Q: The target is an HTH LytTR-type domain-containing protein from Flavobacteriaceae: MTISGKNKSETLKIFESDFVFAKAQQNYVDVYYKTEIGIEQKTFRNTLSNIMKQLPKAWQVHRSYLVNLDYLTSLEGNARKRFMRISETEETIPISQVYYEALHKRLSN

The starting antibody Fv, with its heavy chain (HC) and light chain (LC) each numbered sequentially, is: VH: QVQLQESGAELVRPGASVKLSCKASGYTSIYYLMNWVKQRPGQGLEWIGNIWVSDGKINYNQKFKDKATLTVDKSSNTAYIQLSSPTSEDSAVYYCTRIYRTFTYWGQGTTLTVSA VL: DIQLTQSPALMSASPGEKVTMTCSASSSVFLIYWYQQKPRSSPKPWIYLASKLESGVPARFSGSGSGTSYSLTISSMEAEDAATYYCQQLLNGRITFGGGTKLELK

The predicted pose of the binder on its target:
Amino acid sequence: MTISGKNKSETLKIFESDFVFAKAQQNYVDVYYKTEIGIEQKTFRNTLSNIMKQLPKAWQVHRSYLVNLDYLTSLEGNARKRFMRISETEETIPISQVYYEALHKRLSN
Amino acid sequence: QVQLQESGAELVRPGASVKLSCKASGYTSIYYLMNWVKQRPGQGLEWIGNIWVSDGKINYNQKFKDKATLTVDKSSNTAYIQLSSPTSEDSAVYYCTRIYRTFTYWGQGTTLTVSA
Amino acid sequence: DIQLTQSPALMSASPGEKVTMTCSASSSVFLIYWYQQKPRSSPKPWIYLASKLESGVPARFSGSGSGTSYSLTISSMEAEDAATYYCQQLLNGRITFGGGTKLELK
């Protein structure tokens, strides 16, 4: 699959299974993906919504985070603060209340 | 691709501390959850506890909190379980299992026999 | 900790019969796994995320459920399906196994 920013010269070609997570920062989205040497990151000038449309495996869990649920290892926390731990990174991924019920339903089948 | 190599079978006397190992090899990262599972002959699976290899955070089954000590050596990608004061009830097969993404991987198991 | 209760503990089925076994949780869970174990072998991953088959698992197997109630179904029993099946949950970094269902060929 191909991921692009608003600038056409900003592109990334990866397999769908190599997408791990994405994080929005101001007007940019950092996309994290697997390579042969580990996890790498590419920054795109774009919105999280537009990046999500290009990522078939992306699931939104927070206003600023998309995750590939195939990398989910553990759901953690309590009703006041929920997060997940995923493979390939030490970074914990916050889960906001708005997205929690949909995520729960998605994982519960 | 990923292999979990557990240490060999052990025969120990009651009270003699024992330490079992589980080395992850092949294509691996350090960002995974390593579990230890006990199975006595003809019995079900019992979760002992786990350790996040990357940061060393540990969860114990309360039943095993005073029996088992989990550690990891990040540089060798090896997890350990130490069993204190073994009794015949600790005679079992001990599995390491790795959770990576939503999949689990299992070692071959280590048979521990605590002689009378 | 969350308790998982598997039912029945022991069952038999003839070739071709539909088999259903259950896994009930003491509170809601959602990372549910199933394992197949044959004598003198380690458990084999069989079903993940309640319903997704591991690679190499025959299509006659299926998993379903949500919340506190989950099941594993074999649409048509084969002799090779005789084994013990365990369910497992993972929540807040903590794992629970069910007690197992031993499935025998009648």

A: All structures and outcomes discussed here are computed predictions, so real binding may differ.

Q: What does LC L91V do?

A: It ranks worse than the starting design, which remains our reference, the best design so far. LC L91, in CDR-L3, rests against target L75, and with valine there is no reliable pose. The shorter side chain may not reach that hydrophobic partner.

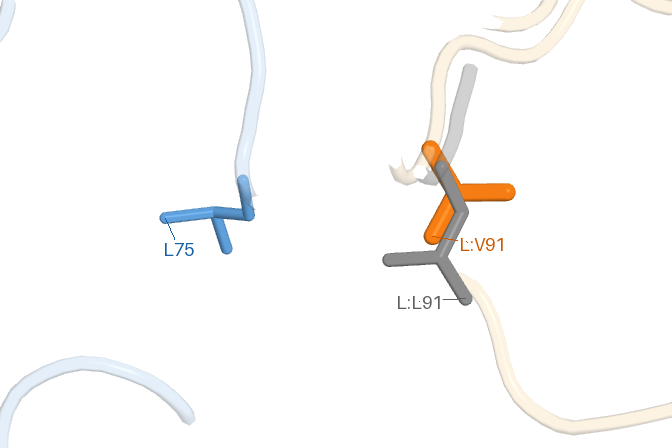
LC L91V beside target L75, with the old side chain in gray, the new one in orange and target residues in blue. Each close-up shows one of several predicted models, with close polar atoms joined by dashes; the discussion ignores those that don't recur across predictions.

Q: And LC L91F, at the same position?

A: This mutant ranks about level with the reference and is not adopted. Phenylalanine lies against target L75 just as leucine does, which suggests that the site accepts a larger hydrophobic group more readily than a smaller one.

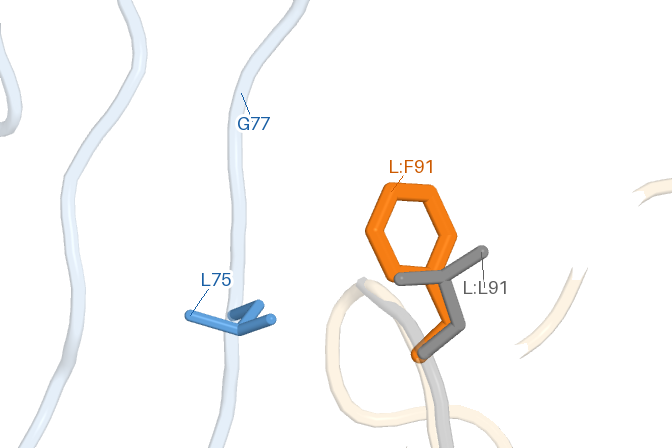
LC L91F with target L75 and G77.

Q: What about LC L90Y, one residue earlier?

A: The calculation strongly disfavors it. The original leucine sits against target S74, whereas the tyrosine mutant cannot be placed with confidence. A plausible reading is that this part of the interface has too little room for an aromatic ring.

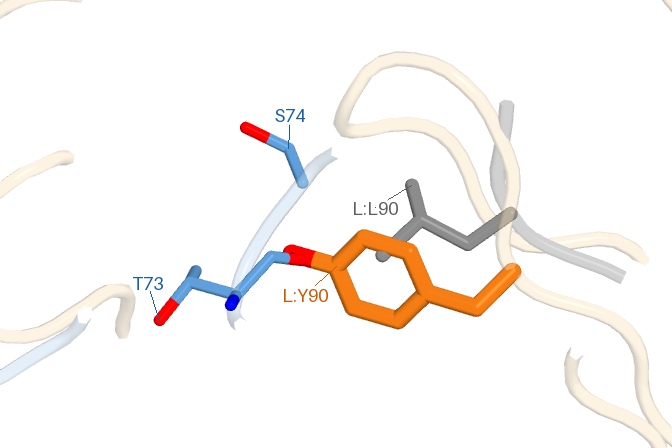
LC L90Y with target T73 and S74.

Q: How does LC K52N, in CDR-L2, fare?

A: It is expected to hurt, so lysine stays. LC K52 lies near target R106, and removing one of two neighboring positive charges would ordinarily seem helpful. Yet the mutant has no dependable pose, and the contacts do not explain why.

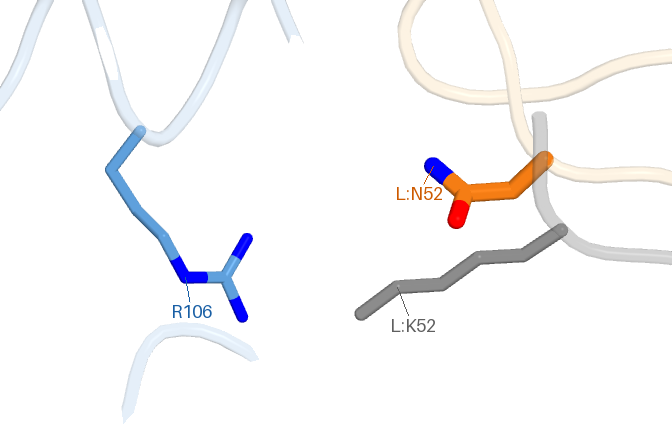
LC K52N with target R106.

Q: On the heavy chain, what happens with HC S54A?

A: It is inferior by the score. This CDR-H2 serine only grazes target R85 and E90, but with alanine the binding mode becomes uncertain. Perhaps a hydroxyl suits these charged surroundings better, though such faint contact is thin evidence.

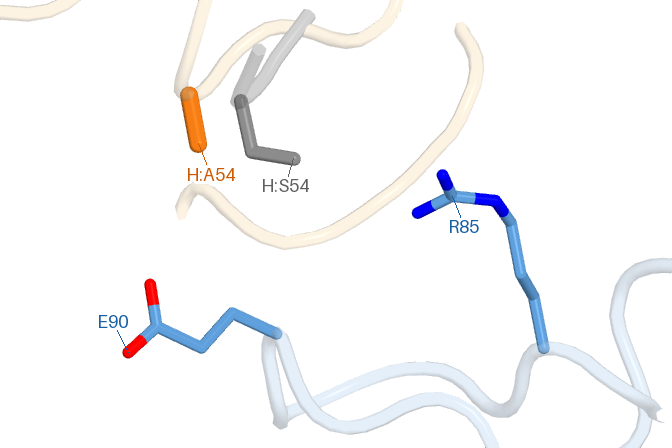
HC S54A with target R85 and E90.

Q: What comes of the pair HC R101H/LC L90E?

A: It ranks far worse. In the reference, HC R101 of CDR-H3 leans on target Y71 and hydrogen-bonds through its backbone to target S87, while LC L90 meets target S74. No convincing complex emerges for the mutant. Histidine lacks arginine's reach, and glutamate may bury a charge, but the two effects cannot be separated.

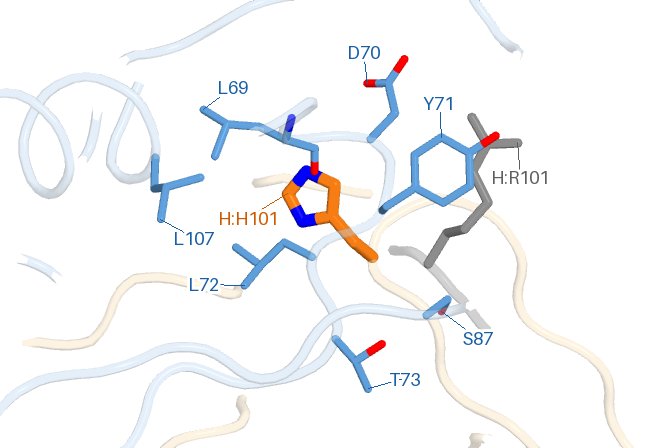
HC R101H laid onto the earlier design's pose, among target residues including D70, Y71 and S87.

Q: And HC R101E/LC L49I?

A: This pair is predicted to destabilize the complex greatly, and its pose is unresolved. LC L49, in CDR-L2, has no consistent contact with the target. Suspicion therefore leans toward the charge reversal, which replaces the arginine lying on target Y71 and could repel nearby target D70. Neither edit appears alone, so that remains an inference.

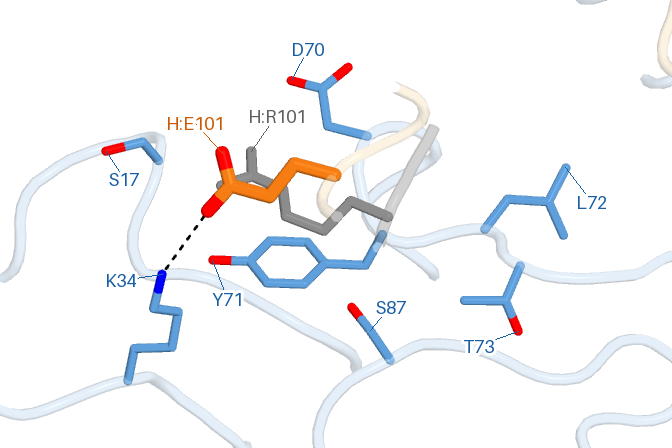
HC R101E with target residues including K34, D70, Y71 and S87.

Q: What is the effect of HC S54R/D55S?

A: It is heavily disfavored, with no trustworthy pose. HC D55 forms a salt bridge with target R85, which serine cannot reproduce. At HC 54, a small residue that just brushes target R85 and E90 becomes large and positive. Together the edits may turn attraction to R85 into repulsion.

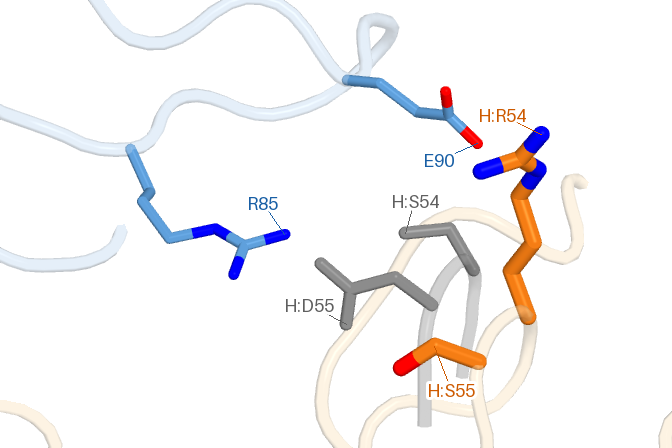
HC S54R/D55S laid onto the earlier design's pose, with target R85 and E90.

Q: How about HC S29K, in CDR-H1?

A: It ranks far below the reference, which is still the starting design. The serine makes only glancing contact with target E88. Lysine might seem a natural partner for that acid, but the mutant has no well-defined placement. Its length may be hard to accommodate, although the contacts leave the cause open.

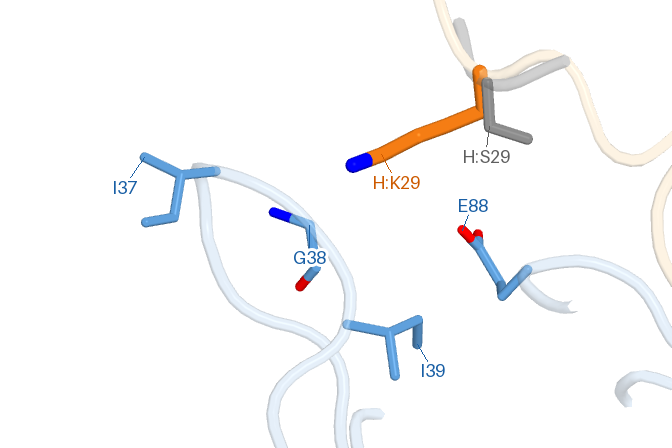
HC S29K with target I37, G38, I39 and E88.

Q: What does LC F30I/L91F give?

A: It ranks better and becomes the reference. In CDR-L1, isoleucine covers the same target residues as the phenylalanine it replaces: L75, H104 and L107. LC F91 keeps its position's contact with target L75, and LC L31 now reaches that leucine too. Since LC L91F alone is neutral, the gain probably depends on LC F30I, by itself or in combination. The smaller side chain may let the loop settle closer around target L75.

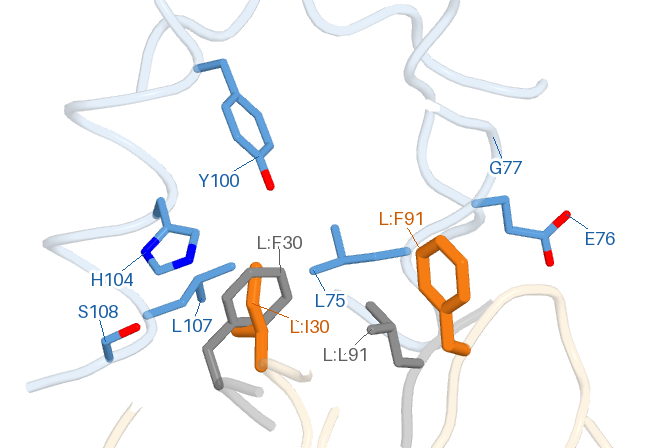
LC F30I/L91F with target residues including L75, E76, H104 and L107.

Q: From there, what does HC T102P do?

A: It is expected to hurt badly. The threonine, in CDR-H3, rests on target L72, and the proline mutant cannot be positioned reliably. Proline restricts the backbone and has no amide hydrogen to donate, either of which could disturb a loop running so close to the target.

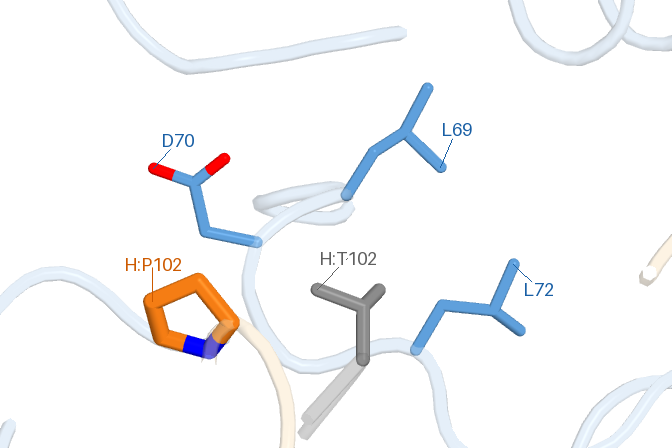
HC T102P laid onto the earlier design's pose, with target L69, D70 and L72.

Q: And HC T102L?

A: The calculation strongly favors it, making it the new reference. Leucine keeps the contact with target L72 and adds a hydrogen bond between their backbones. Elsewhere, the HC R101 backbone gains a hydrogen bond to target T73, and LC K52 is no longer close to the like charge of target R106. A larger nonpolar side chain probably matches L72 better than threonine does and helps seat the loop.

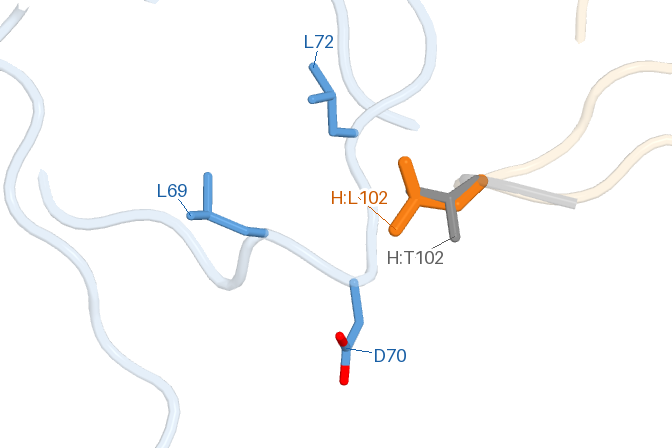
HC T102L with target L69, D70 and L72.

Q: In the same loop, how does HC I99S/R101V compare?

A: It is far inferior by the score, and no credible pose remains. HC I99 normally lies against target T73. HC R101 contacts target D70 and Y71, hydrogen-bonds to the D70 backbone, and uses its own backbone to bond with target T73 and S87. Shortening both side chains plausibly strips away much of this support, though neither edit can be blamed individually.

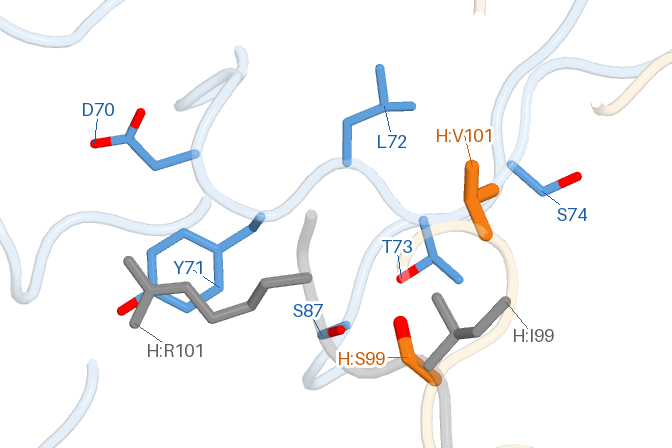
HC I99S/R101V laid onto the earlier design's pose, with target residues including D70, Y71, T73 and S87.

Q: What about LC S28F/F91Y?

A: It ranks worse, and both edits are dropped. Tyrosine preserves the contacts with target L75 and E76, and it also reaches target G77 and hydrogen-bonds to its backbone. In CDR-L1, LC S28 skims target H104, while the phenylalanine finds no lasting partner. HC Y100 also loses its packing against target E88. That loss or an exposed aromatic ring may outweigh the added bond.

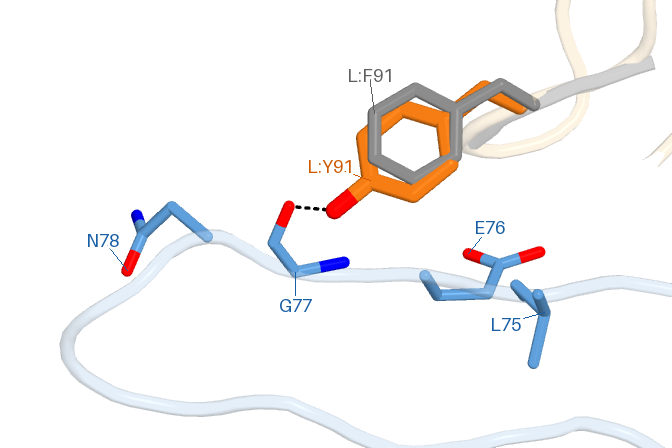
LC F91Y with target L75, E76, G77 and N78.

Q: How does LC L90I/G93S turn out?

A: It is predicted to stabilize the complex, and both edits pass into the reference. Isoleucine takes over leucine's contact with target S74. Serine retains glycine's backbone hydrogen bonds to target S74 and E76 and adds another to E76. HC L33 now meets target T73, and LC L31 meets target L72.

In exchange, HC Y31 loses contact with target S87, HC W52 with target S74, and HC L102 gives up its backbone bond to target L72. The new hydroxyl and the rearranged packing may both contribute, but their shares are unknown.

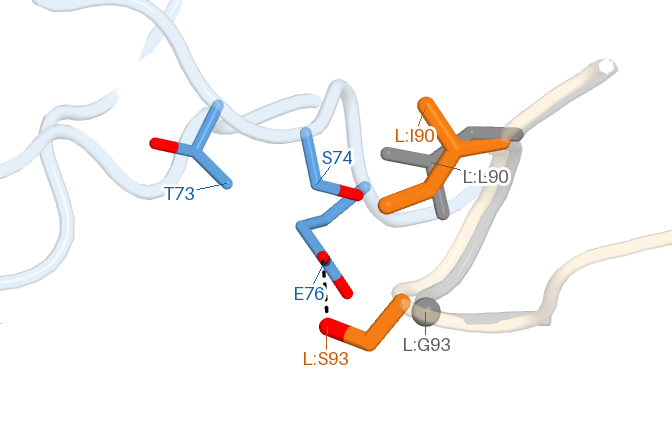
LC L90I/G93S with target T73, S74 and E76.

Q: What happens with LC N92V?

A: This mutant ranks far worse. Asparagine pairs backbone to backbone with target L75, lies against target E76 and hydrogen-bonds to the backbone of target G77. Valine instead makes a backbone bond to E76 and touches target F83.

The heavy chain shifts as well. HC L33 and W52 leave target T73, and HC D55 loses its salt bridge to target R85 and sits near the like charge of target E90. A new hydrogen bond from HC S54 to E90 apparently cannot compensate. The asparagine seems to help hold the whole interface in register.

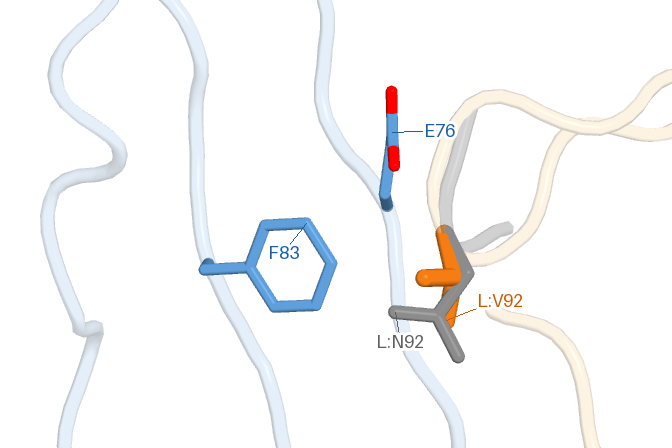
LC N92V, with the old binder laid onto the new pose, beside target E76 and F83.

Q: And HC Y31S/G56R?

A: The ranking is essentially unchanged, so the reference stands. HC Y31, in CDR-H1, spreads over target E88, T89 and E90. Serine still touches the first two and forms hydrogen bonds with their backbones, perhaps making up for the missing ring. HC 56, in CDR-H2, has no stable contact as either glycine or arginine. Meanwhile, HC R101 trades packing against target D70 for a hydrogen bond to the backbone of target S17.

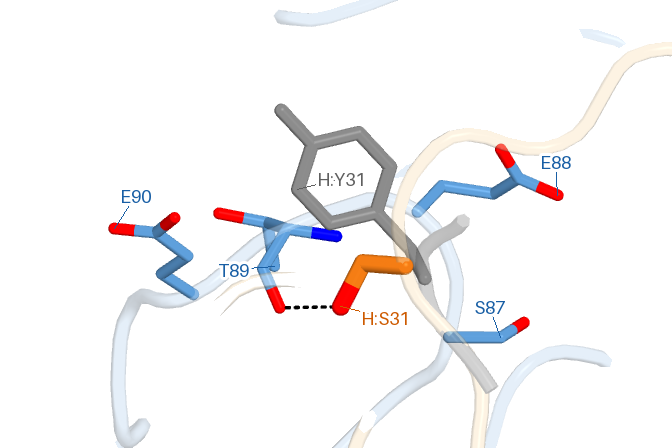
HC Y31S with target S87, E88, T89 and E90.

Q: Which design ranks best overall?

A: The one carrying HC T102L and LC F30I/L90I/L91F/G93S, which ranks far better than the start and has a confidently predicted interface. Its sequence is: VH: QVQLQESGAELVRPGASVKLSCKASGYTSIYYLMNWVKQRPGQGLEWIGNIWVSDGKINYNQKFKDKATLTVDKSSNTAYIQLSSPTSEDSAVYYCTRIYRLFTYWGQGTTLTVSA VL: DIQLTQSPALMSASPGEKVTMTCSASSSVILIYWYQQKPRSSPKPWIYLASKLESGVPARFSGSGSGTSYSLTISSMEAEDAATYYCQQIFNSRITFGGGTKLELK

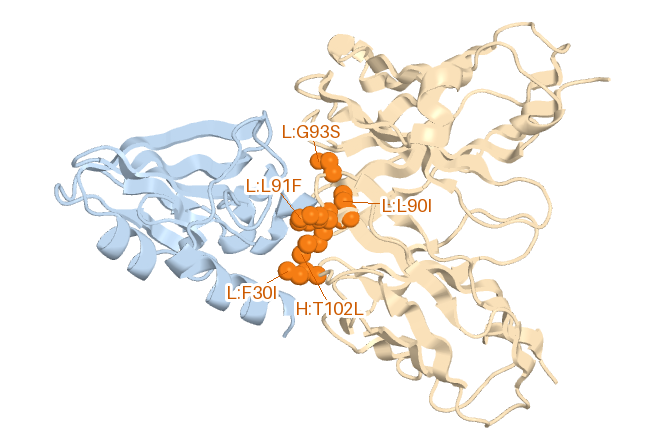
The whole final complex, with the target in pale blue, the binder in pale orange and side chains that differ from the start as orange spheres.

Q: So what does this target want from a binder?

A: The predictions favor a close hydrophobic fit along the target stretch from D70 to L75. That means leucine at HC 102 against target L72, isoleucine at HC 99 against target T73, and an aliphatic residue at LC 90 against target S74. Around target L75, they favor isoleucine at LC 30 together with phenylalanine at LC 91.

Polar contacts flank this core. The best-ranked design has LC N92 and S93 hydrogen-bonding along target S74 to G77, HC D55 paired with target R85, and HC R101 lying on target D70 and Y71. HC Y100 bonds to target K34 and E88, though no mutant tests it.

The calculation disfavors proline at HC 102, tyrosine at LC 90, valine at LC 91 or 92, and the paired edits that remove HC D55 or R101. Light contact does not make a position free to change, since the edits at HC S29, HC S54 and LC K52 are all expected to hurt. An added hydrogen bond is no guarantee either, and is best judged alongside what shifts across the rest of the interface.